Designing a minibinder against guanylate kinase

The target is guanylate kinase from Planctomycetota, with the sequence: MNEKKSQNTNKKGRLIIISGPSGSGKTTICKQLVKNPKVNRSVSFTTREPRDSEKEGVDYCFVKKSEFEKLVEKGKFIEYADYCGSLYGTPIEPIKEAIHNGETFILAIDVRGALKIMEKIHEVTSIFIMTPDDNTLKQRLRKRLTDSEVEIRKRFKQAKEEMKYSKYYDYCVINDKLDDAVKEIEKILNL

The starting design is an 82-residue minibinder: SREQHLRDLALLEEANEIVQVLMELEEQAKAAYEKNPSEETKGFYEMVQEILSEVIREKRAIRRRAMRQLREMEEAEAAANQ

The predicted pose of the binder on its target:
Amino acid sequence: MNEKKSQNTNKKGRLIIISGPSGSGKTTICKQLVKNPKVNRSVSFTTREPRDSEKEGVDYCFVKKSEFEKLVEKGKFIEYADYCGSLYGTPIEPIKEAIHNGETFILAIDVRGALKIMEKIHEVTSIFIMTPDDNTLKQRLRKRLTDSEVEIRKRFKQAKEEMKYSKYYDYCVINDKLDDAVKEIEKILNL
Amino acid sequence: SREQHLRDLALLEEANEIVQVLMELEEQAKAAYEKNPSEETKGFYEMVQEILSEVIREKRAIRRRAMRQLREMEEAEAAANQ
Repeated sequence: MNEKKSQNTNKKGRLIIISGPSGSGKTTICKQLVKNPKVNRSVSFTTREPRDSEKEGVDYCFVKKSEFEKLVEKGKFIEYADYCGSLYGTPIEPIKEAIHNGETFILAIDVRGALKIMEKIHEVTSIFIMTPDDNTLKQRLRKRLTDSEVEIRKRFKQAKEEMKYSKYYDYCVINDKLDDAVKEIEKILNL
Repeated sequence: SREQHLRDLALLEEANEIVQVLMELEEQAKAAYEKNPSEETKGFYEMVQEILSEVIREKRAIRRRAMRQLREMEEAEAAANQ
């Protein structure tokens, strides 16, 4: 039976930040974690076009730039940023609802947004996803990107820069085998 | 100051190493409890969890100070380049 007055209990929900560079497997890990009914995740807004495999309201909320800017003006994002020419924003109302309802709520966001939130919200649990080594990261980038070697090296350099910030996170999890990484995170979160 | 920031980064690295050790110990303590459930094995597992929580809290305090210093240095650098 659902709580009718759970909105004003001492059992507030908790916010989880998960970051990791392109090629770390962050998105796939988050998809596995939300199979637990106690766990939900934020669906970011973006101005880029959806890819063939992506679904509206599941992977992103895809909006035009003009609508995104209206949401910024209305204060609807806890953080937003430009990444590779497209805007990404984390909606604040789903966070408030999850905390009120006692849920475990995942923000899968980049390092810059994560650091801003961690500075403002001290009780957030933060997890950084790494690859086991540089060669694995490079190989995963090649598998996911069909770009030239120049672009792959650029992405690798960006990933290495992001990994310098792993020391600011509460936990670092190495994604060598997906199932093991997911189980380690579930253990950290006592799920 | 730059010196305090570098010290705080070193403390974060040390704390990261301690967290890794404690996570490994927690896994071992959990396995021991699962193999032989008792108040002793449960108590040890819970003690490791509590210590890990304390280290995380201390790490967060150091992180806040380091991030404030980094932001202040970046803002001063940007202003000087204008």

All structures and outcomes here are computed predictions, and none comes from a binding measurement.

Round 1 tries Met67→Leu in the binder's second helix, which is predicted to strengthen binding. Methionine rests against the target's Leu115, Glu119 and Tyr168, and leucine keeps those partners while adding Met118. Its compact, branched side chain probably fits this largely hydrophobic patch better. Elsewhere, binder His5, Arg60 and Arg63 gain hydrogen bonds to target Tyr168, Thr125 and Ser126, respectively, while binder Glu13 loses its salt bridge to target Lys167 and binder Met23 leaves target Glu184. Leu67 is carried forward.

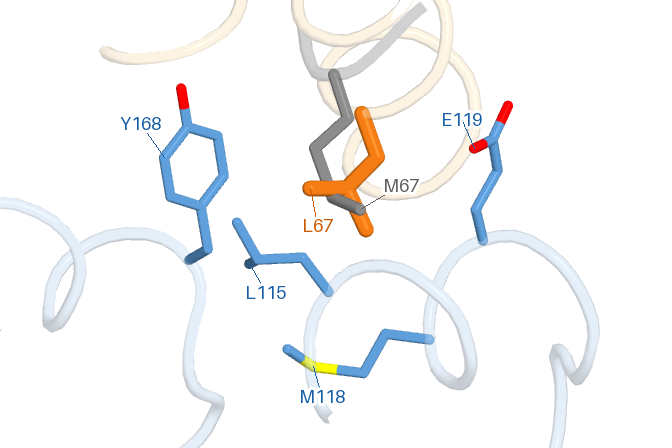
Met67→Leu, with the old side chain in gray, the new one in orange, and target Leu115, Met118, Glu119 and Tyr168 in blue. Only one of the repeated predictions is pictured each time, with dashes for its possible hydrogen bonds; the description keeps to bonds found in a majority of the models.

Round 2 pairs Leu67→Tyr with Glu74→Ile, and the result is predicted to weaken binding greatly. The variant cannot be placed on the target with confidence, so its contacts are unknown. Tyrosine may be too bulky for the patch that leucine occupies, whereas binder Glu74, farther along the same helix, has no consistent partner to lose. The round does not separate the two effects, and neither mutation is kept.

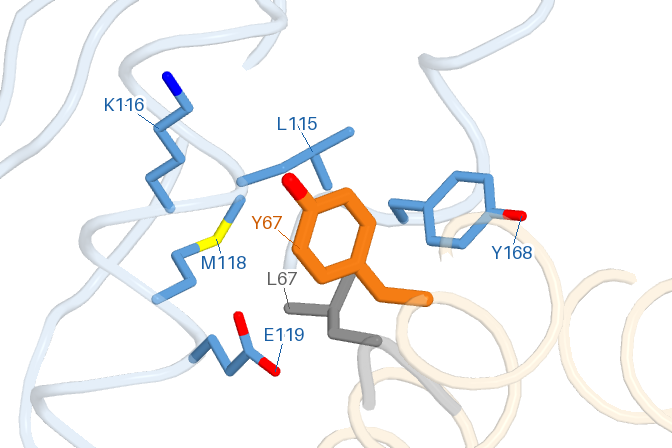
Leu67→Tyr, with target Leu115, Lys116, Met118, Glu119 and Tyr168.

In round 3, Leu12→Glu in the first helix is predicted to weaken binding. Leucine only grazes the target's Lys167 and Tyr168, but glutamate brings a negative charge close to the target's Asp170, and binder Leu67 loses its contact with target Leu115. Repulsion between like charges plausibly contributes. Leu12 stays.

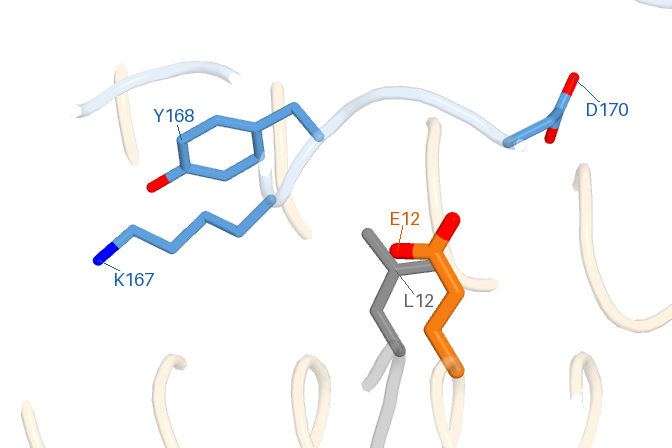
Leu12→Glu, with target Lys167, Tyr168 and Asp170.

Round 4 makes Arg60→Pro and Arg63→Leu in the second helix, which together are predicted to weaken binding severely. In the best design so far, both arginines form salt bridges with target Asp170 and hydrogen bonds to the backbone of target Val124. Arg60 also engages the target's Glu123 and Thr125, and Arg63 its Met118 and Ser126. No reliable bound arrangement emerges for the variant. Neither replacement can supply those polar interactions, and proline tends to break helices, so either mutation could be responsible. Both are dropped.

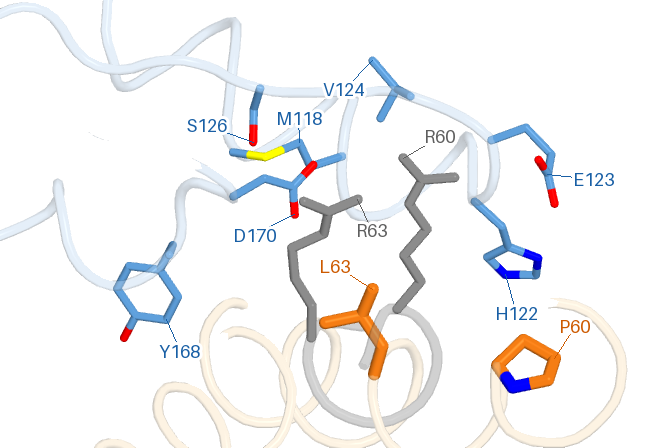
Arg60→Pro and Arg63→Leu laid onto the earlier design's pose, with target Met118, His122, Glu123, Val124, Ser126, Tyr168 and Asp170.

Leu12→Asp, in round 5, is predicted to weaken binding. Aspartate keeps leucine's faint contact with target Lys167, without forming a salt bridge, and loses the one with Tyr168. Binder Leu70 gains packing against target Tyr165, evidently too little to compensate. Since both acids rank below leucine, a likely explanation is that a carboxylate is costly to hold at this edge of the interface without a good partner. Leucine is retained.

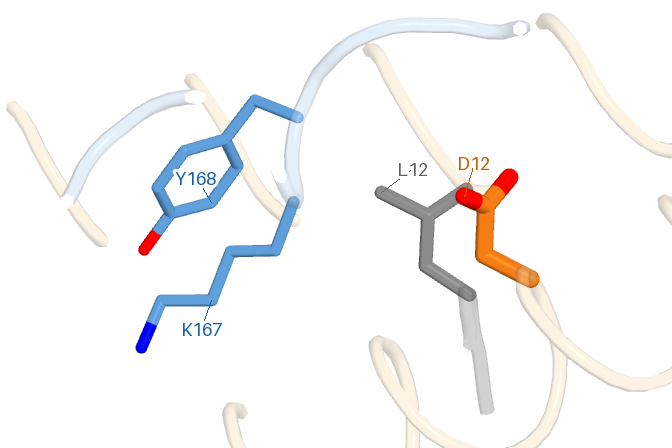
Leu12→Asp, with target Lys167 and Tyr168.

Round 6 combines Gln20→Trp and Glu74→Trp, leaving predicted binding about the same. In the first helix, Gln20 only brushes target Tyr171, whereas Trp20 lies against Tyr171, Glu184 and Ile188. Trp74 reaches target Leu115 and Tyr165 from a previously unengaged position, and binder Leu70 also meets Tyr165. The contacts do not explain why this added packing brings no benefit. Neither tryptophan is kept.

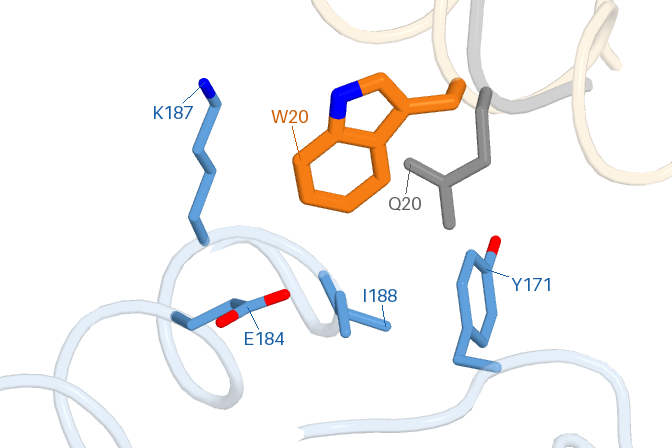
Gln20→Trp, with target Tyr171, Glu184, Lys187 and Ile188.

With Arg68→Ala in round 7, predicted binding hardly changes. Both side chains make only marginal contact with target Glu119, which suggests that arginine's length and charge do little at this second-helix position. The best design so far keeps Arg68.

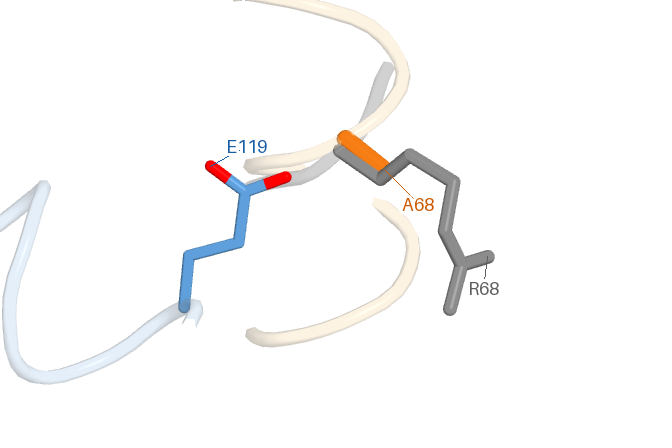
Arg68→Ala, with target Glu119.

Round 8 tests Glu27→Gln in the first helix and has no clear effect on predicted binding. The salt bridge to target Lys187 becomes a simple packing contact with the same residue. Salt bridges exposed to water often contribute little, and that may be true here. The mutation is set aside.

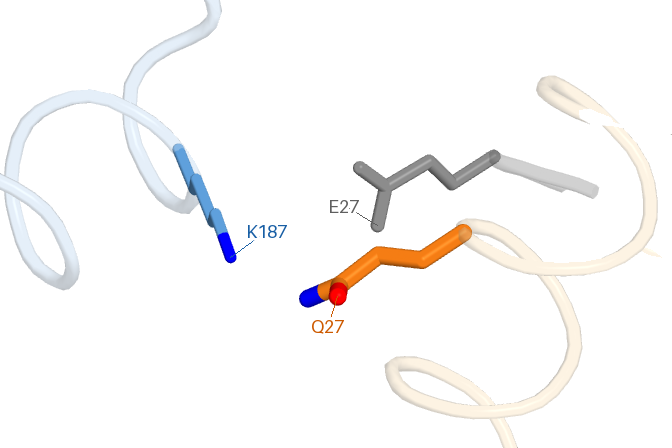
Glu27→Gln, with target Lys187.

In round 9, Gln20→Val is predicted to leave binding much as it is. Glutamine's light touch on target Tyr171 disappears, and valine finds no lasting partner. That contact appears dispensable, but valine offers no advantage and is not adopted.

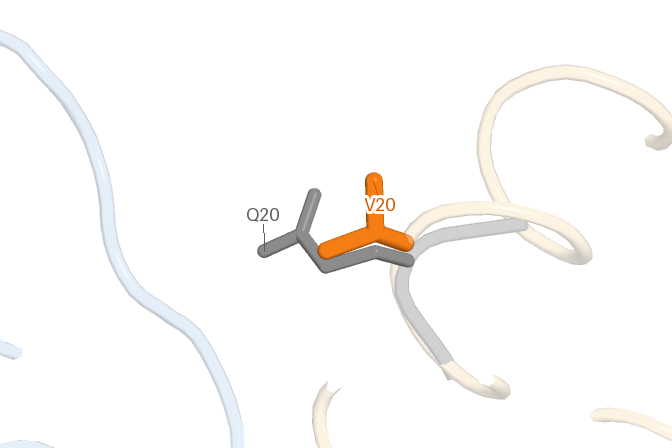
Gln20→Val, with the old binder laid onto the new pose and no target residue close enough to be drawn.

Round 10 introduces Arg64→Leu in the second helix, and predicted binding stays about level. Arginine skims the target's Glu119 and His122, while leucine settles against Glu119 alone. A hydrophobic side chain probably gains little from a charged neighbor. Arg64 remains.

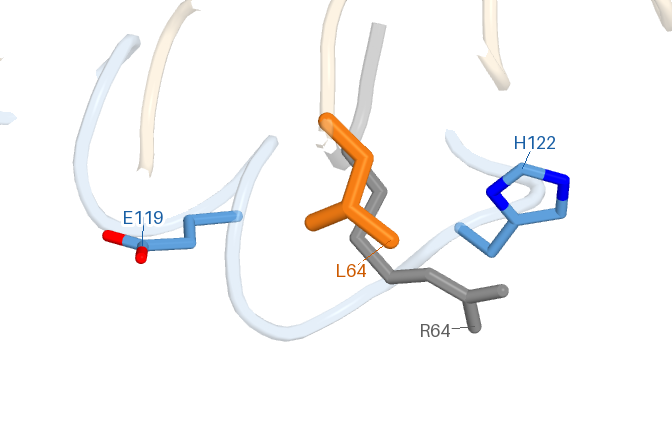
Arg64→Leu, with target Glu119 and His122.

Leu67→Trp, in round 11, is predicted to weaken binding. Leucine spans target Leu115, Met118, Glu119 and Tyr168, but tryptophan holds only Leu115. The hydrogen bonds from binder His5, Arg60 and Arg63 that arrived with Leu67 also vanish. New contacts from binder Leu12 and Glu13 to target Lys167, and from binder Gln20 to the backbone of target Cys172, do not make up the difference. The large ring seems to shift the binder out of position, a reading consistent with the tyrosine variant. Leu67 stays.

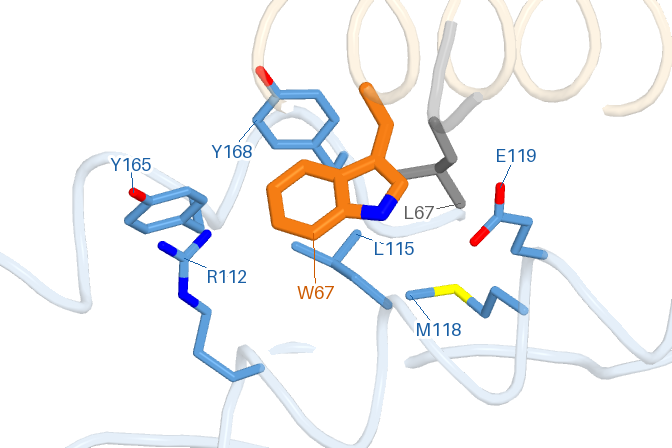
Leu67→Trp, with target Arg112, Leu115, Met118, Glu119, Tyr165 and Tyr168.

Round 12 brings Arg57→Lys and Arg60→Asn to the second helix, a pair predicted to strengthen binding. Arg57 has no regular partner, while Lys57 lightly touches target His122 and Glu123. Position 60 gives up salt bridges to target Glu123 and Asp170 and hydrogen bonds to Val124 and Thr125. Asparagine instead lies against target His122 and hydrogen-bonds to its backbone. Binder Leu70 gains contact with target Tyr165, while binder Glu27 loses its bridge to target Lys187 and binder Arg71 its packing against target Glu119. A short amide may suit this target loop better than a long, charged side chain, although neither mutation is tested alone. Both are carried forward.

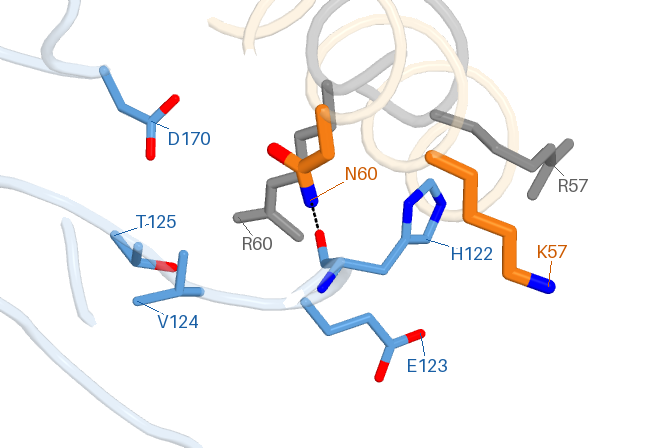
Arg57→Lys and Arg60→Asn, with target His122, Glu123, Val124, Thr125 and Asp170.

In round 13, Asn16→Lys in the first helix is predicted to strengthen binding. Asparagine scarcely reaches the target's Tyr169 and Asp170. Lysine extends along Asp170 and donates hydrogen bonds to the backbone of target Lys167 and Tyr169, while binder Arg63 gains one to the backbone of target Tyr168. The extra reach and positive charge probably suit this cluster of carbonyl oxygens beside an acidic residue. Lys16 joins the best design so far.

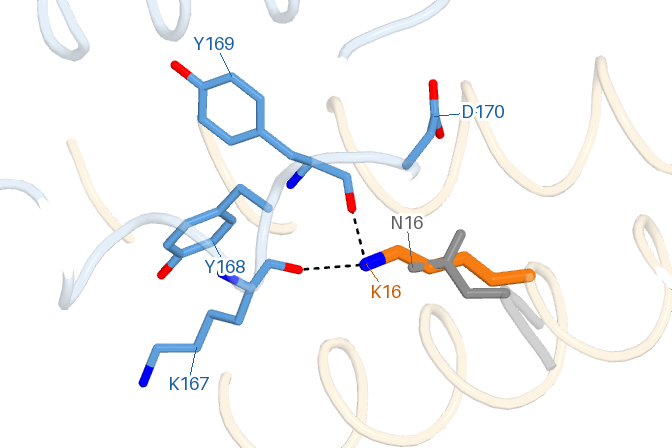
Asn16→Lys, with target Lys167, Tyr168, Tyr169 and Asp170.

Round 14 tries Glu27→Lys, with little change in predicted binding. Glu27 has no stable contact by this stage, and lysine merely grazes target Lys187 and Asn190. Binder Arg64 picks up a hydrogen bond to target His122. As with glutamine earlier, the charge at position 27 seems to matter little, and Glu27 is kept.

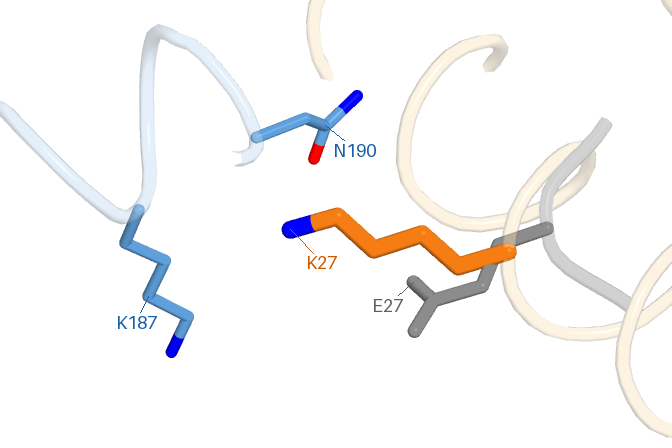
Glu27→Lys, with target Lys187 and Asn190.

Gln20→Phe and Met23→Lys, together in round 15, are predicted to neither strengthen nor weaken binding appreciably. Phenylalanine loses glutamine's faint contact with target Tyr171. Lys23 hydrogen-bonds to that tyrosine, replacing methionine's loose contacts with it and with target Ile188. These first-helix changes may each be small or may cancel, and neither is carried forward.

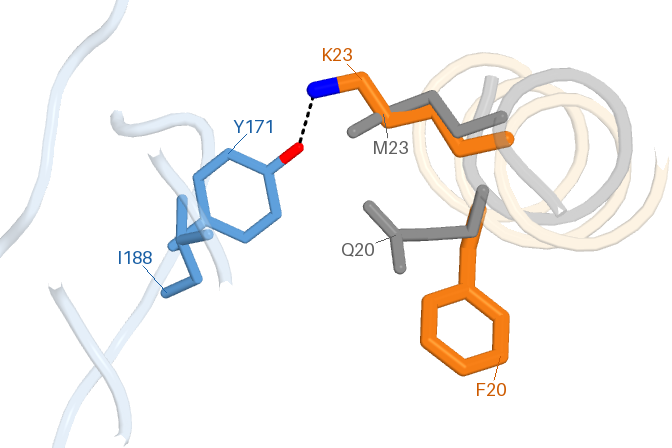
Gln20→Phe and Met23→Lys, with target Tyr171 and Ile188.

Round 16 makes Gln4→Ala in the first helix and Pro37→Gly in the binder's loop, and predicted binding is essentially unchanged. Neither position holds a consistent contact with the target before or after, which fits the result. The original residues stay.

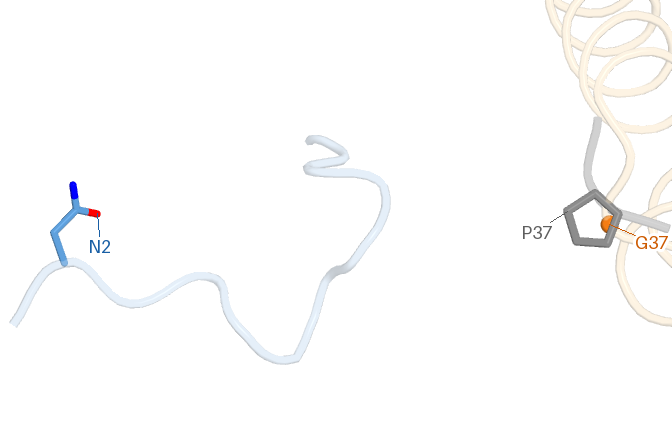
Pro37→Gly, with target Asn2.

The best design overall is the one from round 13. Its mutations, Asn16→Lys, Arg57→Lys, Arg60→Asn and Met67→Leu, are together predicted to strengthen binding greatly over the start, and its interface is modelled with confidence.

Its sequence is: SREQHLRDLALLEEAKEIVQVLMELEEQAKAAYEKNPSEETKGFYEMVQEILSEVIKEKNAIRRRALRQLREMEEAEAAANQ

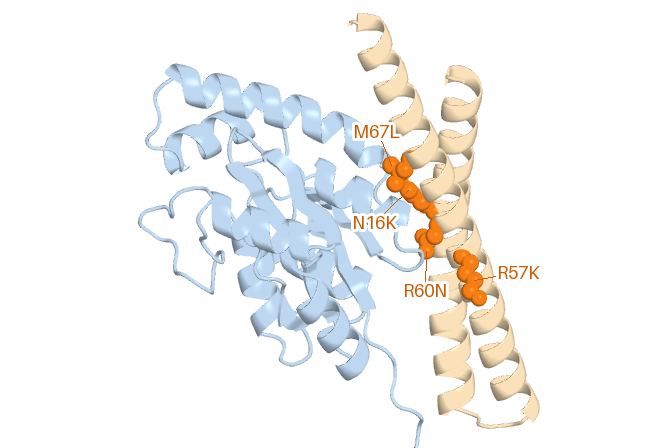
The whole final complex, with the target in pale blue, the binder in pale orange and the side chains that differ from the start as orange spheres.

The predictions favor a binder with a medium-sized aliphatic side chain at position 67, leucine being the best tried, against target Leu115, Met118, Glu119 and Tyr168. Around the target's Asp170 they favor long, positively charged side chains: binder Lys16 reaches the nearby backbone, Lys59 forms a salt bridge, and Arg63 does both. Beside target His122 they favor the short, polar Asn60, at least in company with Lys57. Binder His5, Leu9 and Leu70 complete the packing around target Tyr168, binder Arg64 and Arg71 engage target Glu119, and binder Glu74 meets target Arg112 and Tyr165, though no round shows these supporting residues to be essential.

The predictions argue against large aromatic rings at binder position 67, acids at position 12, and proline at 60 combined with leucine at 63. The substitutions tried at 20, 23, 27, 64 and 68 make little difference, even where they add contact. What they favor most is a close fit on the hydrophobic patch, flanked by polar side chains that reach the backbone of the target's loops.